# Designing a minibinder against RusA

A phenylalanine on a β-strand is the most distinctive residue of this site on RusA, a bacterial crossover junction endodeoxyribonuclease. Around it lie a helix with acidic and polar side chains and a loop carrying a lysine. A 72-residue helical minibinder was modified against this surface, with each variant made from, and compared with, the best design so far. Every structure and outcome here came from computation, and none from an experiment.

Target sequence: MNYEIFLPFPPTVNHYYVKSRRGIYISKKGRQFREKVADSINEQLPGVVIGDDDRLKVSVTLHPMDKRKRDVDNYNKALLDAITHAGLWGDDSQVDQLFNYRGEIVKGGMCVVKIEPAEEIKSKFG

Starting binder: QRRRLTFYERLRRFLRDFGDPGEEVLEAVEGRDMERIERDMRRAFGRNSLRILRALRAADGDDDDDERRRRQ

In silico complex, binder last:
């Protein structure tokens, strides 16, 4: 199992969620991103569903639209939530290994998500 | 009852999610001119352009491009 998905640039967690008196809700920008992610998965991986028991290695390459300073890990929460909502995997707790990379600038921004089986770690204890 | 999307339909939908950079490629897609599509995709998406096109061609389902490439 080895998948690669090309997605629009994700929002930061602060733009994905909205705080209110009643709690934390997904923003309009977050709902739009969820829809774009679901569309991208249907276009690029139609009919693919990763099993609930699979342990995953996920590599995220961010391609920013400009040279502004960005923390590469500020986008993971929005991205993993949107992938889960699209139904590609059962729960983002299946991700055992998460890697973040900064890629070259792309006009308009984008990101690339690779999904692989998690690497086995030999254990002498069982 | 939803039918499977063709490569060009998937490419159009992909491009629409990328705003102005995606729209710059849409004209080439309407003409189905792969050389122009590849050139415009590289301008818009850089080094990822060929991998994007490959992903959209390899999407699950019967890919008519393999049949078109089988010339005897």
């Amino acid at each position: 199992m080895n998948y690669e998905i090309f997605l629009p640039f994700p929002p930061t967690v602060n733009h994905y969620y909205v705080k209110s008196r009643r709690g934390i809700y997904i923003s309009k920008k977050g709902r739009q991103f969820r829809e774009k992610v679901a569309d991208s998965i249907n276009e690029q991986l139609p009919g693919v569903v990763i099993g609930d028991d699979d342990r995953l290695k996920v590599s995220v390459t961010l391609h920013p639209m400009d040279k502004r300073k960005r923390d590469v890990d500020n986008y993971n929460k929005a991205l993993l939530d949107a992938i889960t909502h699209a139904g590609l995997w059962g729960d983002d707790s299946q991700v055992d290994q998460l890697f973040n990379y900064r890629g070259e600038i792309v006009k308009g921004g984008m990101c690339v998500v690779k999904i692989e089986p998690a690497e086995e770690i030999k254990s002498k204890f069982g | 009852q939803r039918r499977r999307l063709t490569f060009y339909e998937r490419l159009r939908r992909f491009l629409r999610d990328f705003g102005d950079p995606g729209e710059e490629v849409l004209e080439a897609v309407e003409g189905r001119d792969m050389e122009r599509i590849e050139r415009d995709m590289r301008r818009a998406f850089g080094r990822n352009s060929l991998r994007i096109l490959r992903a959209l061609r390899a999407a699950d389902g019967d890919d008519d491009d393999d049949e078109r490439r089988r010339r005897q």

In the starting model, the binder's first helix ran along the target's K36 and E43 and reached F6, L7, P8 and M110. Its fourth helix also covered target F6, while its second approached target K107. All substitutions below are in the binder.

## Step 1: E24K/L56F

The E24K/L56F variant showed greatly reduced predicted binding. Binder E24, in helix 2, had formed a salt bridge with target K107, and L56, in helix 4, had rested against target E43. The variant could not be placed on the target with confidence. Charge repulsion or crowding by the new ring could be responsible, but the two were not separated.

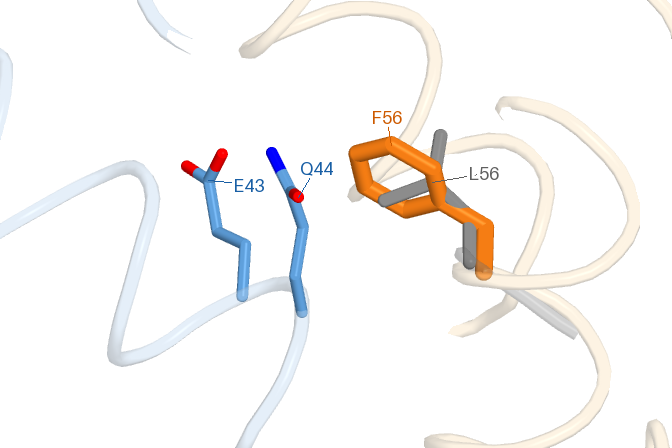
L56F beside target E43 and Q44, with the old side chain gray, the new one orange and target residues blue. Here and below, any dashes link polar atoms that lie close in one sampled model; the text counts only contacts that most of the models share.

## Step 2: R47Y

With R47Y, the binder was predicted to hold the target about as firmly. This loop arginine had met target E104 through packing, a salt bridge and a backbone hydrogen bond. Tyrosine kept only the packing, and binder R13 lost touch with target E43. The polar contacts to E104 therefore seemed dispensable, although the substitution was not kept.

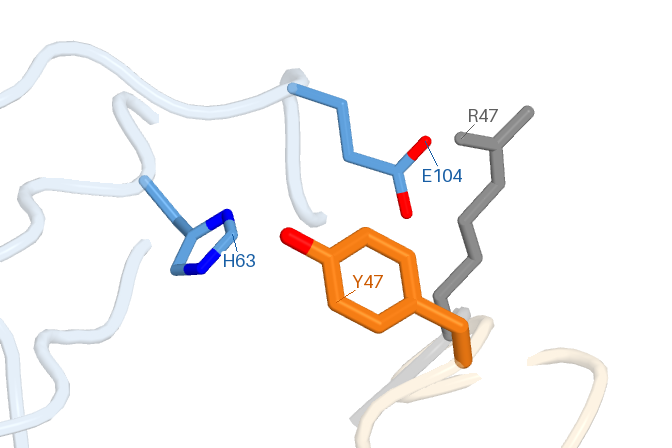
R47Y with target H63 and E104.

## Step 3: F45Y

F45Y was tried next, and modelled binding dropped. Binder F45, in helix 3, had only grazed target V106 and M110, and the variant had no reliable bound arrangement. An added hydroxyl may be costly in such nonpolar surroundings, or may disturb the binder's own packing.

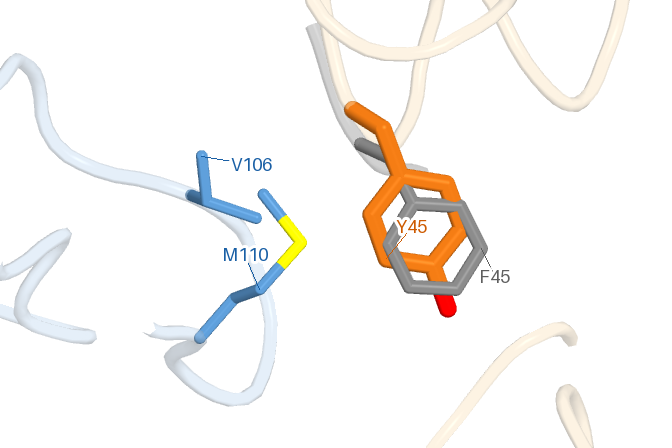
F45Y with target V106 and M110.

## Step 4: F18M

F18M was predicted to make the binder more potent, and the variant became the best design so far. In helix 1, methionine packed against target L7, P8 and M110, just as phenylalanine had, while binder P21 gained contact with target V106. A flexible hydrophobic chain may fit this patch more comfortably than a rigid ring.

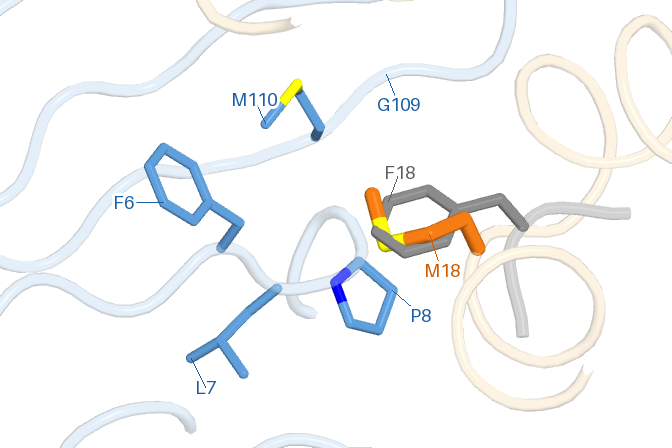
F18M among target F6, L7, P8, G109 and M110.

## Step 5: D17S

The D17S variant showed improved predicted binding and was carried forward. Binder D17, in helix 1, had touched target K36 but lay close to the like charges of target D39 and E43. Serine instead sat against target D39 and S40.

Binder R10 gained a salt bridge with target E43, and binder F14 traded its backbone hydrogen bond to E43 for packing on target Q44. Binder P21 drew away from target V106 and K107. Relief of charge repulsion probably outweighed these losses.

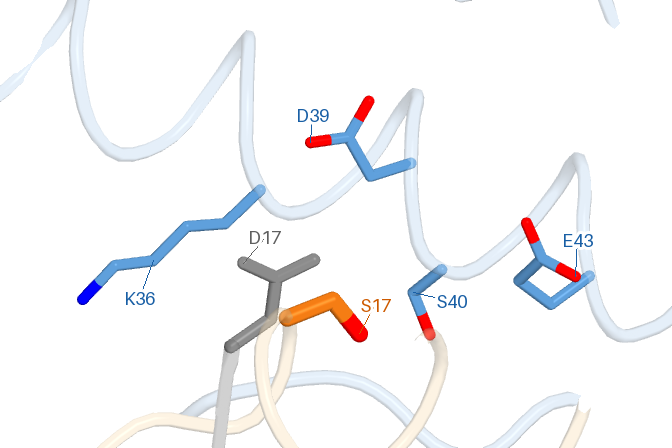
D17S with target K36, D39, S40 and E43.

## Step 6: F14M

With F14M, the binder held the target far less firmly in the model. Binder F14, in helix 1, had spanned target F6 and Q44, whereas methionine reached only Q44. Binder S17 gained a hydrogen bond to target S40, but binder R10 and L56 stopped packing on target E43, as did R47 on target E104. The ring may have braced the wider interface.

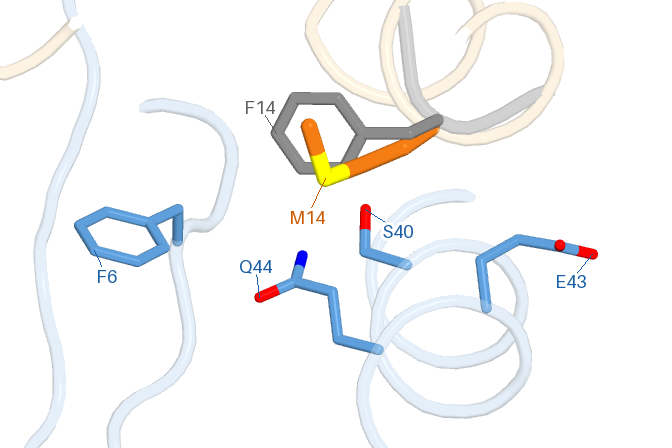
F14M with target F6, S40, E43 and Q44.

## Step 7: M18V/D20N

When M18V/D20N was tried, predicted binding fell steeply. Binder M18, which by now also touched target F6, gave way to a valine that retained only L7, P8 and M110. In helix 2, a faint contact from D20 to target G108 became an equally faint one from asparagine to target K107.

Binder R10 lost its salt bridge to target E43, while R13 gained bridges to target D39 and E43. Valine's short reach and lower helix propensity are plausible causes, but asparagine's share was unknown.

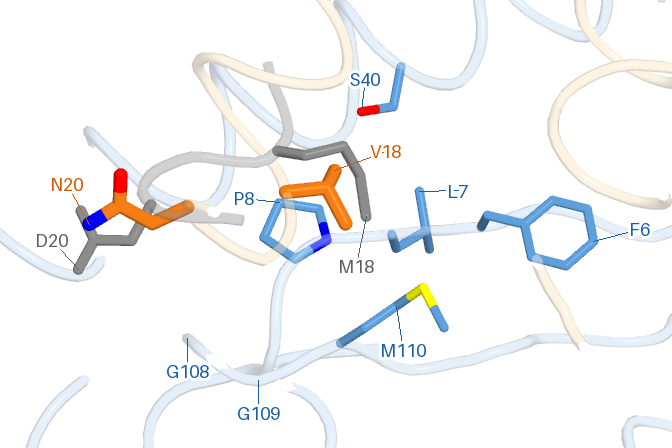
M18V/D20N with target F6, L7, P8, S40, G108, G109 and M110.

## Step 8: A44L

A44L was expected to leave the binder less potent. In helix 3, both alanine and leucine merely brushed target V106 and K107. Binder R43, however, came near the like charge of K107. Binder R10 also lost its salt bridge to target E43, and M18 its contact with target F6. The added bulk may have shifted the binder without buying useful packing.

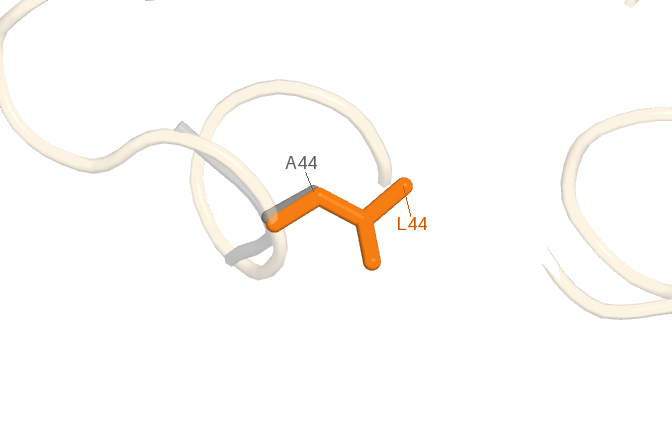
A44L, with no target residue near enough to be drawn.

## Step 9: F14H

The F14H variant showed sharply reduced predicted binding. Histidine kept the packing on target Q44 and formed hydrogen bonds to target S40 and Q44, but gave up phenylalanine's contact with target F6. As with methionine, losing F6 accompanied a large decline, and the new hydrogen bonds apparently could not compensate.

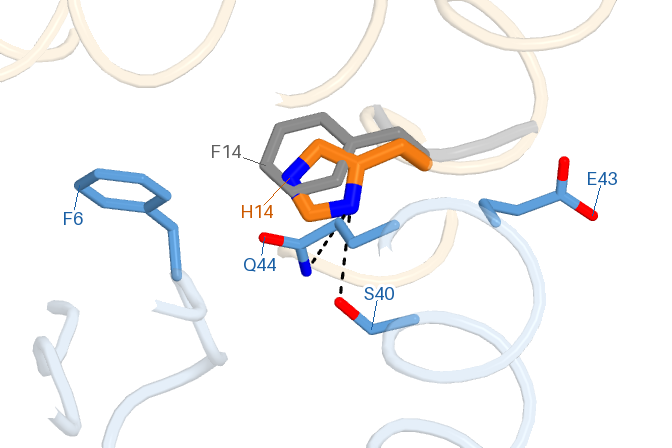
F14H with target F6, S40, E43 and Q44.

## Step 10: R13K

With R13K, the binder was modelled to hold the target roughly as firmly, and arginine was retained. Either side chain, projecting from helix 1, lay against target E43. Both are long and positively charged, which suggests that arginine's particular head group was not required.

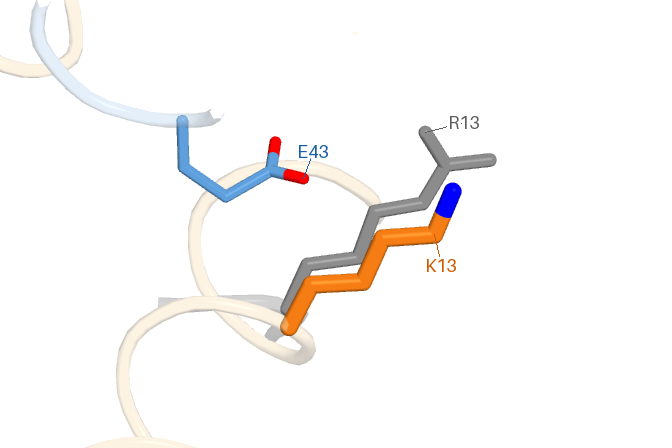
R13K beside target E43.

## Step 11: N48F

N48F was tried, and computed binding declined. Binder N48, in helix 4, had packed on target F6 and M110 and hydrogen bonded to target H63. Phenylalanine spread across target F6, H63, E104, V106 and M110 but could not make that bond. Binder R47 also lost its backbone hydrogen bond to target E104, and R51 left target F6. A compact polar residue seemed to suit this spot better than broader packing.

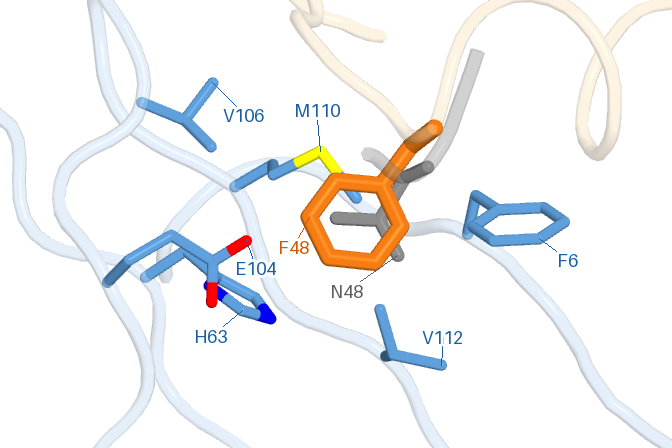
N48F among target F6, H63, E104, V106, M110 and V112.

## Step 12: F14Y

F14Y was predicted to leave the binder about equally potent and was not adopted. Tyrosine replaced the packing on target F6 with a hydrogen bond to its backbone, and lay against target S40, E43 and Q44. Binder M18 lost contact with target M110. Unlike methionine and histidine, tyrosine kept both a six-membered ring and a link to F6, which may explain why it was tolerated.

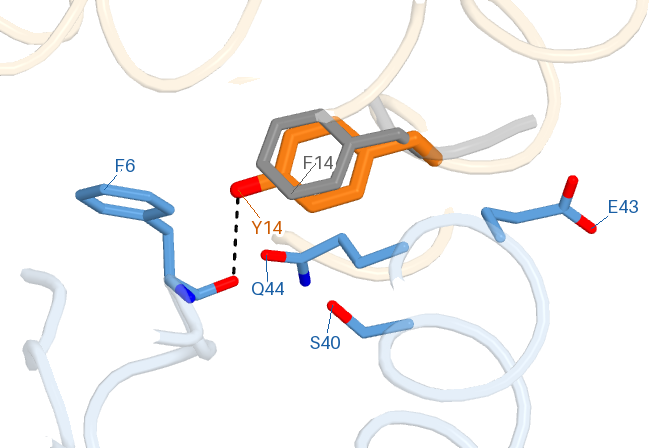
F14Y with target F6, S40, E43 and Q44.

## Step 13: R13E

The R13E variant showed much weaker predicted binding. Glutamate still lay against target E43, so the packing did not explain the decline. Charge is the likely reason: arginine and lysine both complemented this acidic surface, whereas glutamate would repel it.

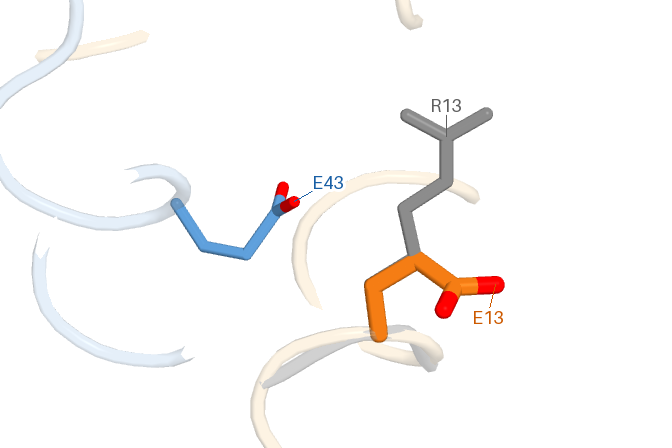
R13E beside target E43.

## Step 14: D20Q/E35R

With D20Q/E35R, the binder was predicted to hold the target more firmly, making this the best design so far. Where binder D20 had hardly reached target G108, the longer glutamine packed on both K107 and G108. Binder P21 also regained target V106.

Position 35, in helix 3, had no stable target contact as glutamate or arginine. Glutamine offers the more direct explanation, but E35R could have acted through overall charge or the binder's fold, so neither can take the credit alone.

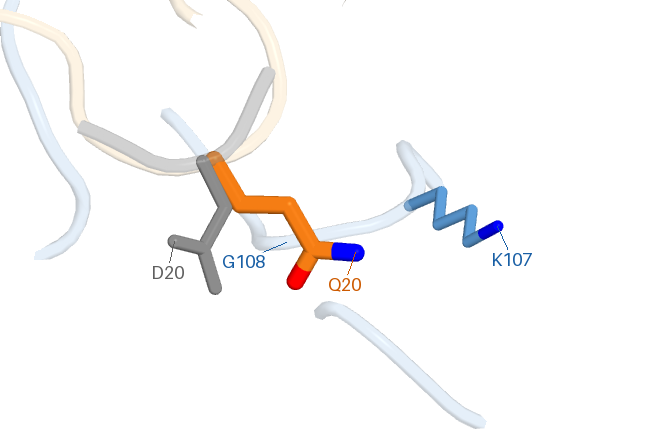
D20Q with target K107 and G108.

## Step 15: S17A/D33A

When S17A/D33A was tried, modelled binding dropped heavily. Binder S17 had been resting against target K36, D39 and S40, while D33 lay in a loop without lasting target contact. No dependable complex emerged for the variant. Serine's hydroxyl may suit its polar neighbors, or the aspartate may support the binder's loop; the pair left this unresolved.

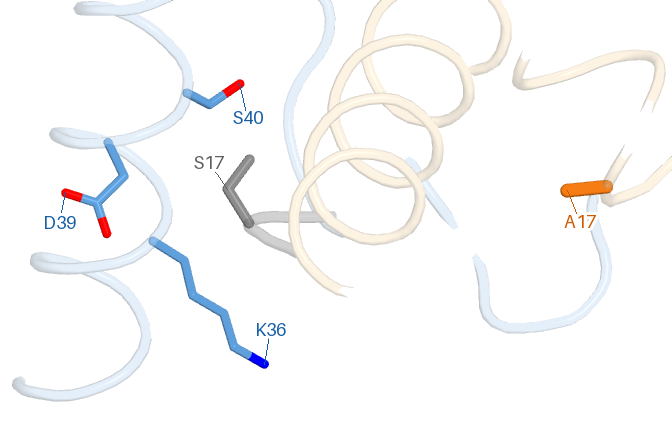
S17A with target K36, D39 and S40, the variant laid onto the earlier design's pose.

## Step 16: T6L/A44L

T6L/A44L was expected to make the binder less potent. Binder position 6, in helix 1, had no persistent target contact before or after. Binder A44 had skimmed target V106, and leucine now packed on target K107. Meanwhile, binder Q20 lost target K107 and G108, and P21 lost V106. Leucine may have displaced helix 2, consistent with the decline for A44L alone, though T6L could have contributed.

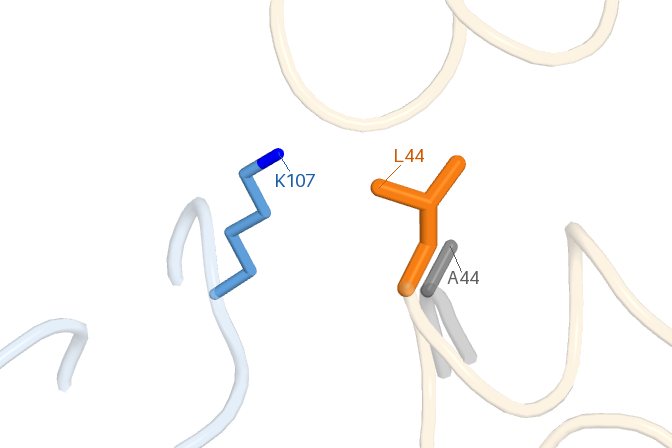
A44L beside target K107.

## Step 17: F14L

The F14L variant showed reduced predicted binding. Phenylalanine had been touching target F6, E43 and Q44; leucine kept E43 and Q44 but exchanged F6 for S40. Binder A55 gained contact with target F6 and S17 hydrogen bonded to target S40, while R10, R51 and L56 each lost some packing. Leucine cost less than methionine or histidine had, yet hydrophobicity alone seemed insufficient without a link to F6.

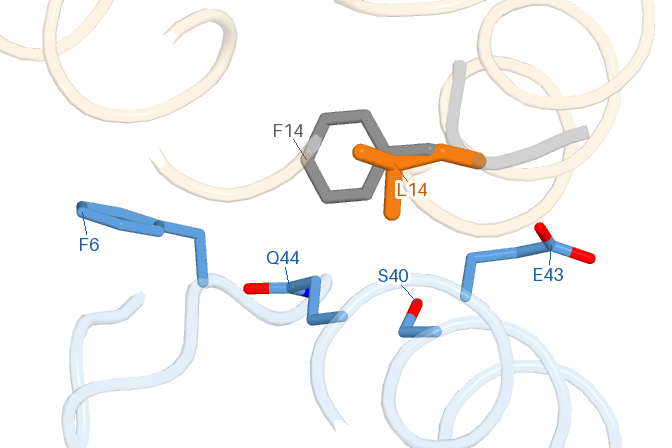
F14L with target F6, S40, E43 and Q44.

## Step 18: D66A

With D66A, the binder was computed to hold the target about as firmly, and the substitution was not kept. Neither residue at this position in helix 5 made a sustained target contact. Removing a negative charge away from the interface appeared to matter little.

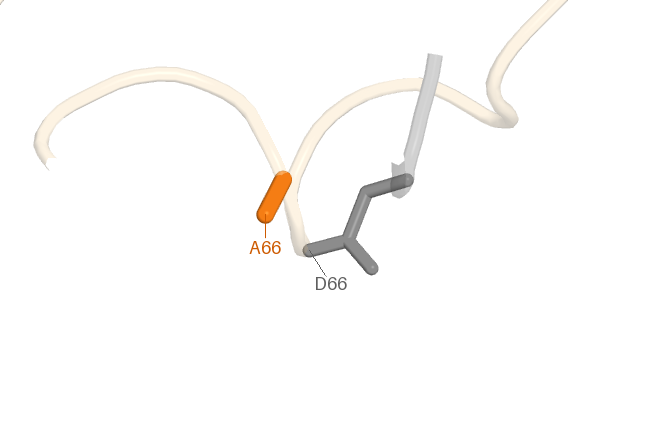
D66A, with the old binder laid onto the new pose and no target residue close enough to draw.

## Step 19: R10P/P21A

R10P/P21A was tried, and predicted binding fell sharply. Binder R10 had engaged target E43 through packing, a salt bridge and a hydrogen bond to its backbone; proline scarcely reached it. At binder position 21, alanine kept target G108 but lost V106. Binder S17 also left target D39, and Q20 left target K107 and G108. Proline removes a charge and can distort helix 1, making it a likely culprit, although P21A was not tested separately.

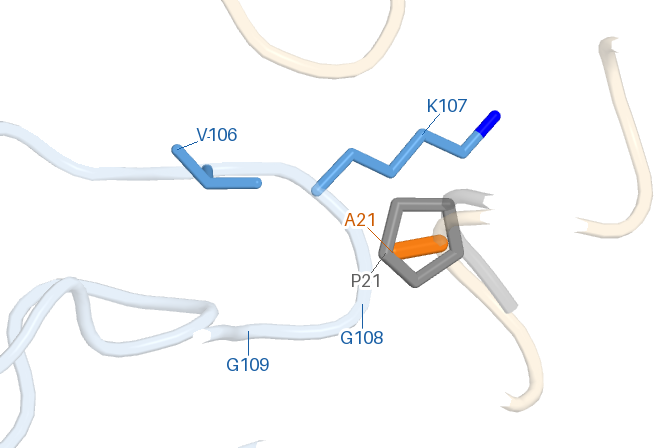
P21A with target V106, K107, G108 and G109.

## The best design and what the target favors

The best design overall came from step 14 and carried D17S/F18M/D20Q/E35R. It was predicted to bind far better than the starting binder, with a confidently modelled interface.

Final binder: QRRRLTFYERLRRFLRSMGQPGEEVLEAVEGRDMRRIERDMRRAFGRNSLRILRALRAADGDDDDDERRRRQ

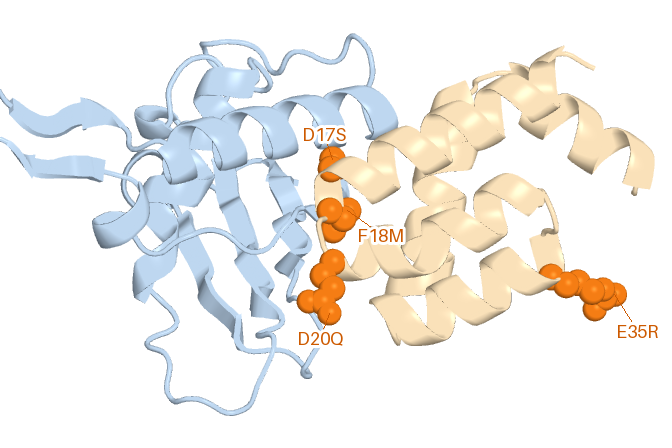
The final complex, with the target pale blue, the binder pale orange and side chains that differ from the start as orange spheres.

The predictions favor a hydrophobic center around target F6, covered by binder F14, M18, N48, R51 and I52. Binder position 14 did best with a six-membered aromatic ring that reached F6, either phenylalanine or tyrosine. Position 18 favored methionine against target L7, P8 and M110. Position 48 preferred asparagine, hydrogen bonded to target H63, over a bulky ring.

Facing target D39 and E43, the predictions favor a positive residue at binder position 13 and a small, uncharged serine at 17. Arginine at 10 supplied a salt bridge to E43, though it was never changed alone. Along target V106 to G108, the best design used Q20, P21 and the salt bridge from E24, each likewise tested only in paired substitutions. Binder positions 47 and 66 tolerated the replacements tried.

The models argue against acidic residues at binder positions 13 and 17, methionine, histidine or leucine at 14, added bulk at 44 and tyrosine at 45. Proline within helix 1 and a positive charge facing target K107 also deserve caution, on less direct evidence.